Scientist: The target is a phage tail protein from Pseudomonas.

Target sequence: MRRYGRVDQDRIVEFFETDGDITQMFHPSIIWAEVTDHPEVQLGWVATKTDGVWAFAAYVPPPPTEQELIDQAQLQKWQLLNGAANWLLLNSLQFKADINVATPEEQSLLHAHKLYSIAVSDIDKQPGYPATIVWPVAPY

Starting minibinder: SRPLRDMREILRNFIEALREEYRDEPGIQAALIREEFEGYAEILRKYYPSLSRETIERIFDELMQ

Colleague: The structures and outcomes here are all computed: a prediction, not an assay, decides each verdict.

Scientist: The first round puts histidine in place of the binder's Tyr40, which rests on target Met25 from helix 2 and hydrogen-bonds to its backbone. Does that leave binding intact?

Colleague: Yes, and it is predicted to improve it, so His40 carries forward. Histidine keeps both interactions. Its smaller ring may fit more easily, but the contacts don't explain the gain.

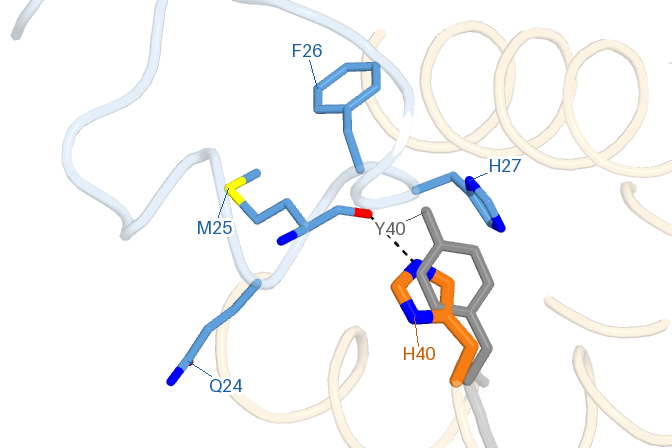
Histidine in place of Tyr40 near target Gln24 to His27, with the old side chain gray, the new one orange and target residues blue. Each close-up shows one of several predicted models, with close polar atoms joined by dashes; the discussion ignores those that don't recur across predictions.

Scientist: What happens with glutamate in place of Arg12, which forms a salt bridge from helix 1 to target Glu14?

Colleague: Predicted binding gets much weaker, and the binder has no reliable placement. The likely cause is that attraction to Glu14 becomes repulsion.

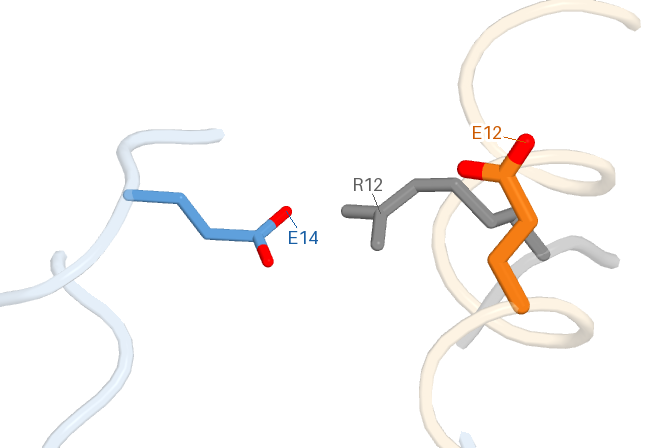
Glutamate in place of Arg12, overlaid on the earlier pose beside target Glu14.

Scientist: Next come arginine in place of Glu21, which grazes target His27 from helix 1, and tyrosine in place of His40, against target Met25. How does the pair change binding?

Colleague: It sharply erodes predicted binding, leaving no trustworthy pose. Undoing the first substitution probably contributes, and arginine's own effect isn't isolated.

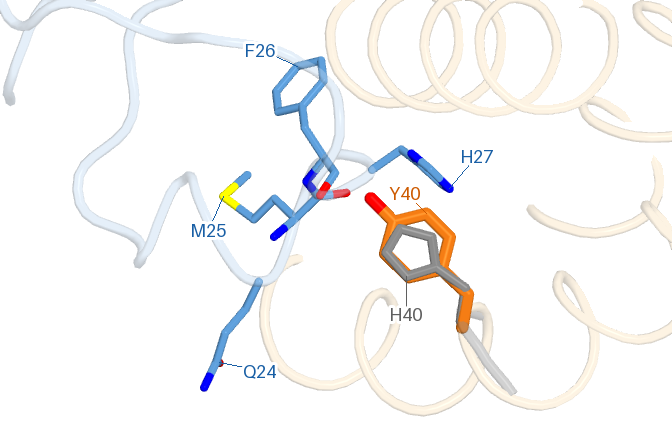
Tyrosine in place of His40, overlaid on the earlier pose near target Gln24 to His27.

Scientist: Asp6, in binder helix 1, lies against target Phe16. Would leucine in its place be preferred over the running best?

Colleague: No, the running best is predicted to bind far better, and the variant's placement is uncertain. Leucine ordinarily suits an aromatic neighbour, so that contact doesn't explain the loss.

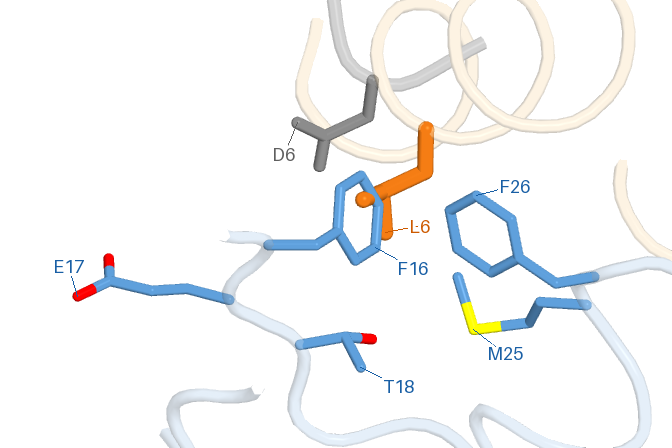
Leucine in place of Asp6, overlaid on the earlier pose near target Phe16, Glu17 and Thr18.

Scientist: Binder His40 and Leu44, in helix 2, both touch target Met25. Which direction does binding move with tyrosine in place of His40 and isoleucine in place of Leu44?

Colleague: Steeply downward, in the prediction. Both still touch Met25 and the backbone hydrogen bond survives, but the binder shifts. Isoleucine branches nearer the backbone and may disturb the fit, though tyrosine could share the blame.

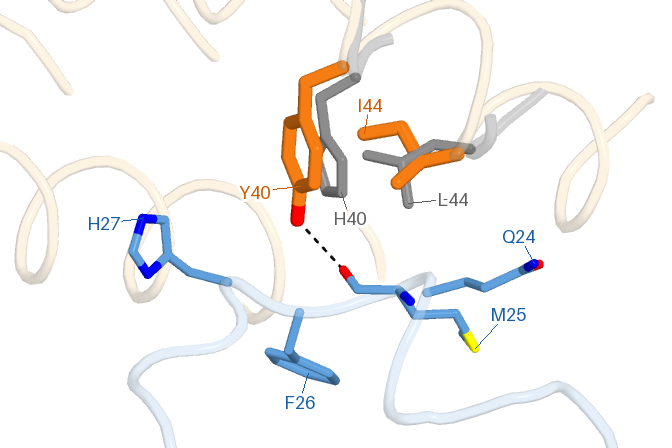
Tyrosine in place of His40 and isoleucine in place of Leu44, near target Gln24 to His27.

Scientist: Is leucine in place of Glu21, which only brushes target His27, predicted to be an improvement?

Colleague: No, a large step backward, with no dependable pose. This position may prefer a polar side chain, although so light a contact hardly explains the drop.

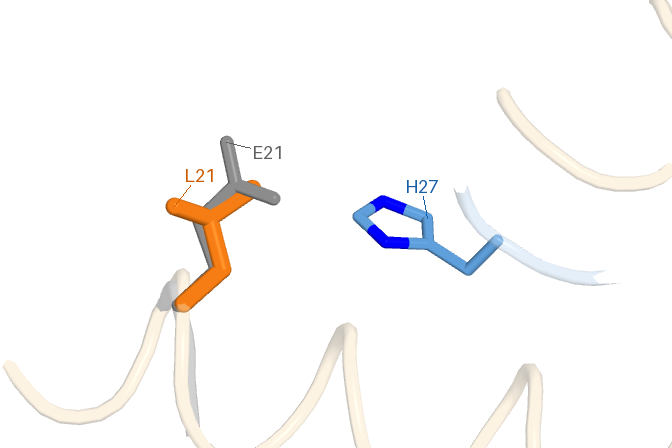
Leucine in place of Glu21, overlaid on the earlier pose beside target His27.

Scientist: Leu18, in binder helix 1, leans on target His27. Does isoleucine in its place leave binding intact?

Colleague: No, it severely impairs predicted binding, and no clear arrangement emerges. The two are equal in size, so shape probably matters, or isoleucine's weaker preference for helices.

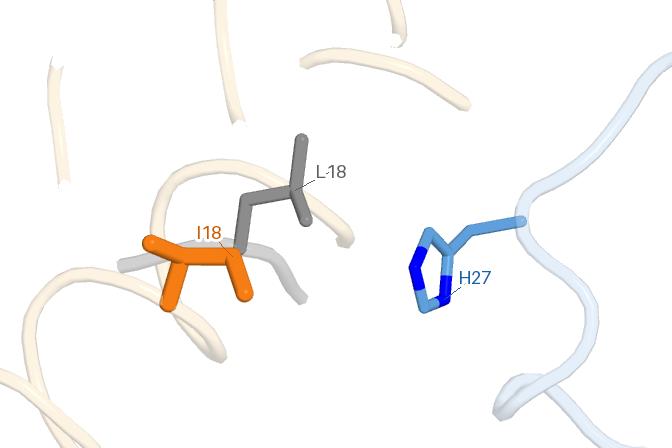
Isoleucine in place of Leu18, overlaid on the earlier pose beside target His27.

Scientist: Asn13, in binder helix 1, hydrogen-bonds to target Arg6 and Glu14 and touches Phe26 and Ile30, while binder His40 holds target Met25. What happens with histidine in place of Asn13 and glutamine in place of His40?

Colleague: Predicted binding improves, and both join the running best. His13 lies against all four target residues, keeping the hydrogen bond to Glu14. Gln40 gives up packing against Met25 but bonds to the backbone of target Gln24 and Met25. Binder Glu21 also gains a hydrogen bond to target His27. The ring at 13 may fill its site better, but this round alone can't assign credit.

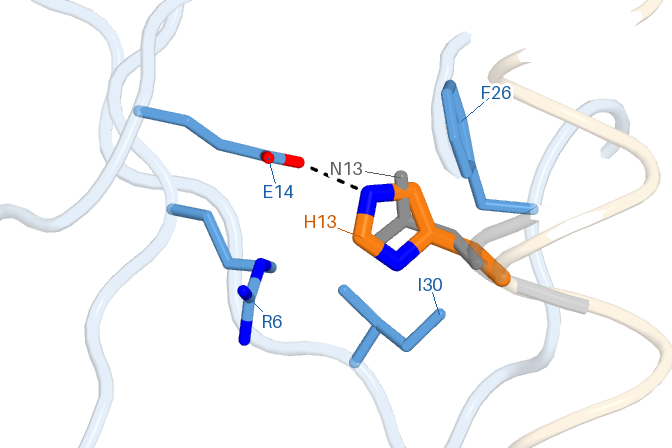
Histidine in place of Asn13, among target Arg6, Glu14, Phe26 and Ile30.

Scientist: How does tyrosine in place of Gln40, with its bonds to the target backbone, change binding?

Colleague: It leaves predicted binding about as is, so Gln40 stays. Tyrosine keeps the bond to Met25 and packs there, perhaps offsetting the loss of the bond to Gln24 and of Glu21's bond to His27. This variant differs from the start only by His13, which points to histidine as the source of the previous gain.

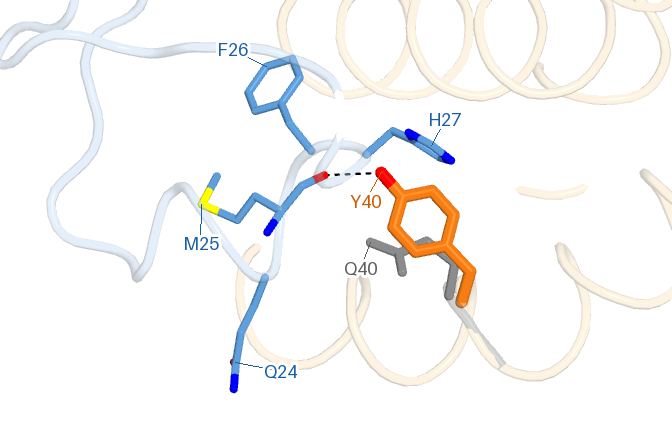
Tyrosine in place of Gln40, near target Gln24 to His27.

Scientist: Ile43, in binder helix 2, touches target Gln24. Would tyrosine in its place be preferred over the running best?

Colleague: No, the running best is expected to bind far better. Tyr43 still touches Gln24, but binder Tyr47 loses its hydrogen bond to that residue, suggesting that the bulky ring disturbs its neighbour.

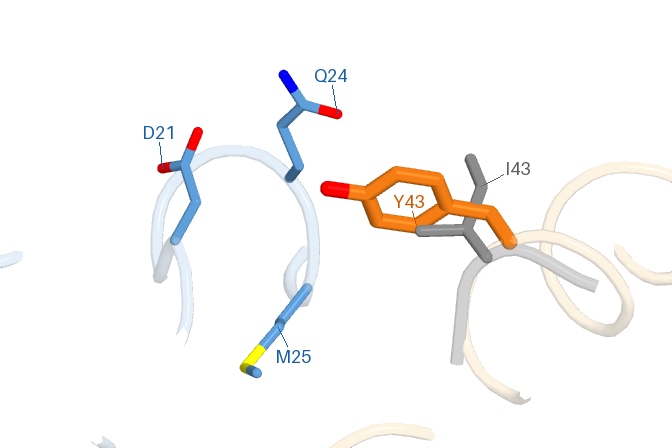
Tyrosine in place of Ile43, near target Asp21, Gln24 and Met25.

Scientist: Glu9, in binder helix 1, sits near target Glu14, also negative. Which direction does binding move with arginine in its place?

Colleague: Upward, by prediction, and Arg9 carries forward. It forms a salt bridge with target Glu14, lies along Glu14 and Phe16, and hydrogen-bonds to the backbone of Phe15. Turning repulsion into attraction probably helps, as does arginine's reach.

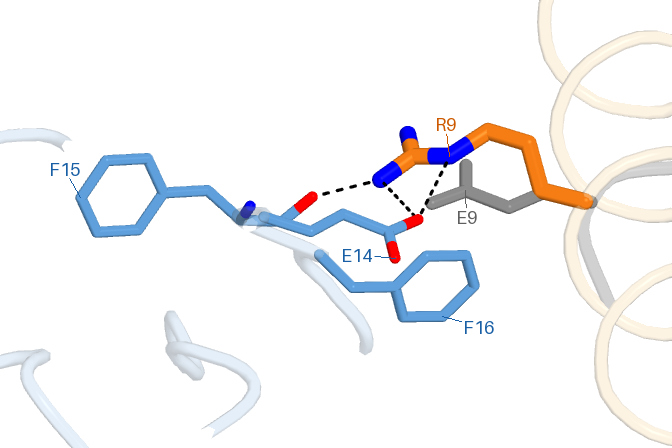
Arginine in place of Glu9, near target Glu14, Phe15 and Phe16.

Scientist: Ile10, in binder helix 1, nestles among target Phe16, Met25 and Phe26. Is tyrosine in its place predicted to be an improvement?

Colleague: No, a big step backward, without a credible pose. This hydrophobic patch probably lacks room for a larger ring with a polar tip.

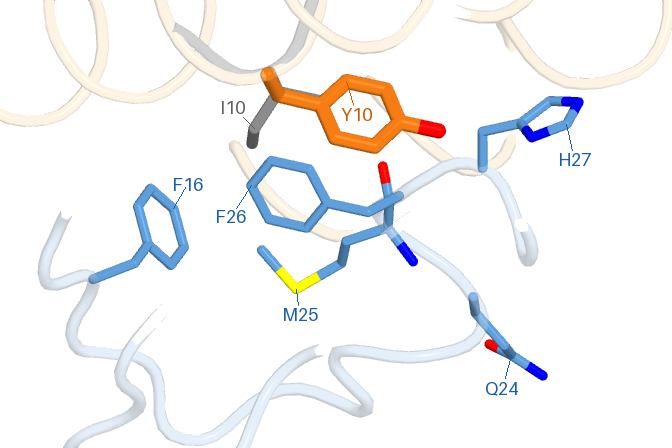
Tyrosine in place of Ile10, overlaid on the earlier pose near target Phe16, Met25 and Phe26.

Scientist: In helix 1, binder His13 touches target Arg6, Glu14, Phe26 and Ile30, and binder Ala17 touches target His27. Do phenylalanine in place of His13 and methionine in place of Ala17 leave binding intact?

Colleague: No, they greatly impair modelled binding, and the placement becomes unreliable. Phenylalanine cannot keep the hydrogen bond to Glu14, and methionine may crowd His27. Either or both could be responsible.

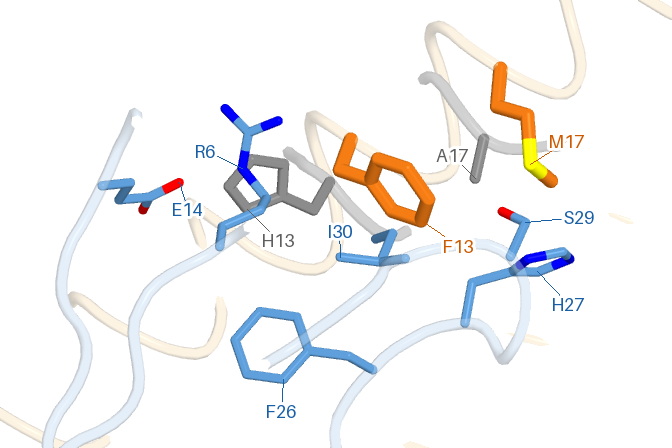
Phenylalanine in place of His13 and methionine in place of Ala17, overlaid on the earlier pose near target Glu14, Phe26, His27 and Ile30.

Scientist: In helix 2, binder Leu44 touches target Met25, while binder Tyr47 covers target Gly20, Asp21 and Met25 and bonds to Gln24. What happens with phenylalanine in place of Leu44 and histidine in place of Tyr47?

Colleague: Computed binding gets much weaker, with no convincing pose. Phenylalanine may crowd Met25 and histidine may fall short of Gln24, but their effects aren't separated.

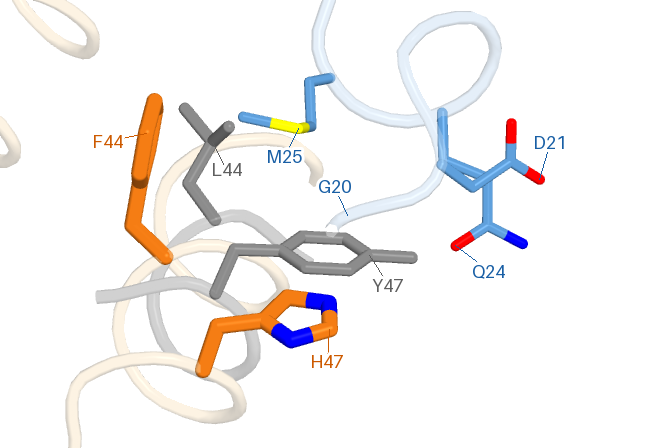
Phenylalanine in place of Leu44 and histidine in place of Tyr47, overlaid on the earlier pose near target Gly20, Asp21, Gln24 and Met25.

Scientist: How does histidine in place of Glu21, now hydrogen-bonded to target His27, change binding?

Colleague: It leaves predicted binding roughly as is, and Glu21 stays. His21 makes no lasting target contact, so that bond seems dispensable. Polarity may be what separates histidine from leucine here, though leucine appears in an earlier design.

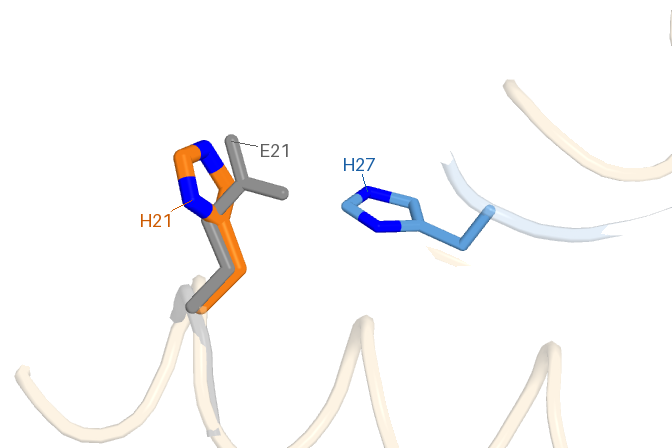
Histidine in place of Glu21, beside target His27.

Scientist: Glu25, in a binder loop, has no consistent contact with the target. Would lysine in its place be preferred over the running best?

Colleague: No, neither is predicted to bind appreciably better, so Glu25 stays. Lysine finds no steady partner either, which probably explains why reversing the charge matters so little.

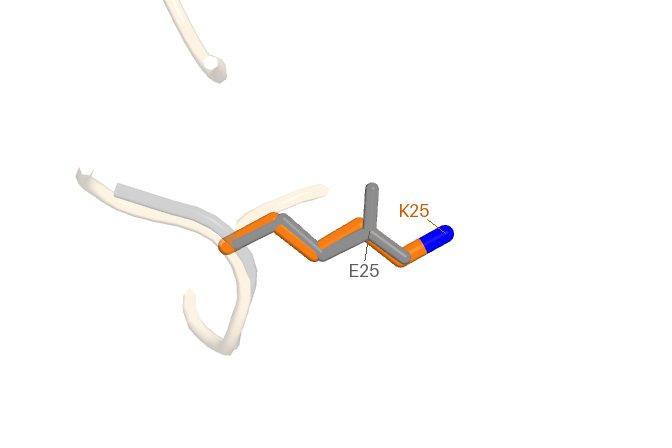
Lysine in place of Glu25, with no target residue close enough to draw.

Scientist: Which design is best overall?

Colleague: The one with arginine in place of Glu9, histidine in place of Asn13 and glutamine in place of Tyr40. It is predicted to bind far better than the start, with a confidently modelled interface.

Its sequence: SRPLRDMRRILRHFIEALREEYRDEPGIQAALIREEFEGQAEILRKYYPSLSRETIERIFDELMQ

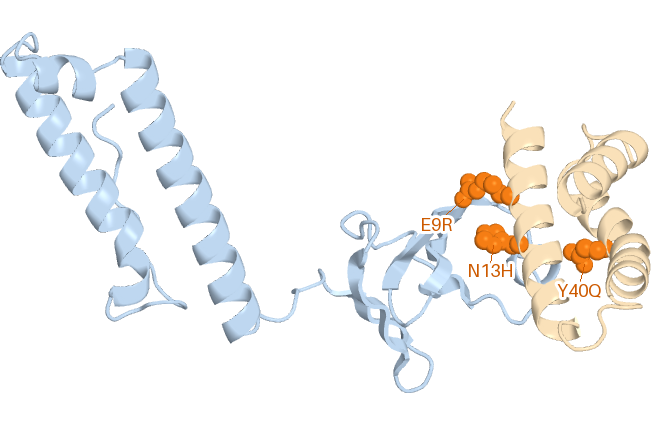
The final complex, with the target pale blue, the binder pale orange and side chains that differ from the start as orange spheres.

Scientist: What does this target want from a binder?

Colleague: On helix 1, the predictions favor arginines at 9 and 12, near target Glu14, and histidine at 13, which both packs and hydrogen-bonds. They favor keeping Ile10 against target Phe16, Met25 and Phe26, Asp6 beside Phe16, and Leu18 against target His27.

On helix 2, they favor a side chain at 40 that hydrogen-bonds to the backbone of target Met25, with binder Ile43, Leu44 and Tyr47 around target Gln24 and Met25. The case for keeping Leu44, Tyr47 and helix 1's small Ala17 rests only on paired substitutions.

The predictions argue against negative charge at binder positions 9 and 12, tyrosine at 10 or 43, leucine at 6 or 21, and even so modest a change as isoleucine at 18.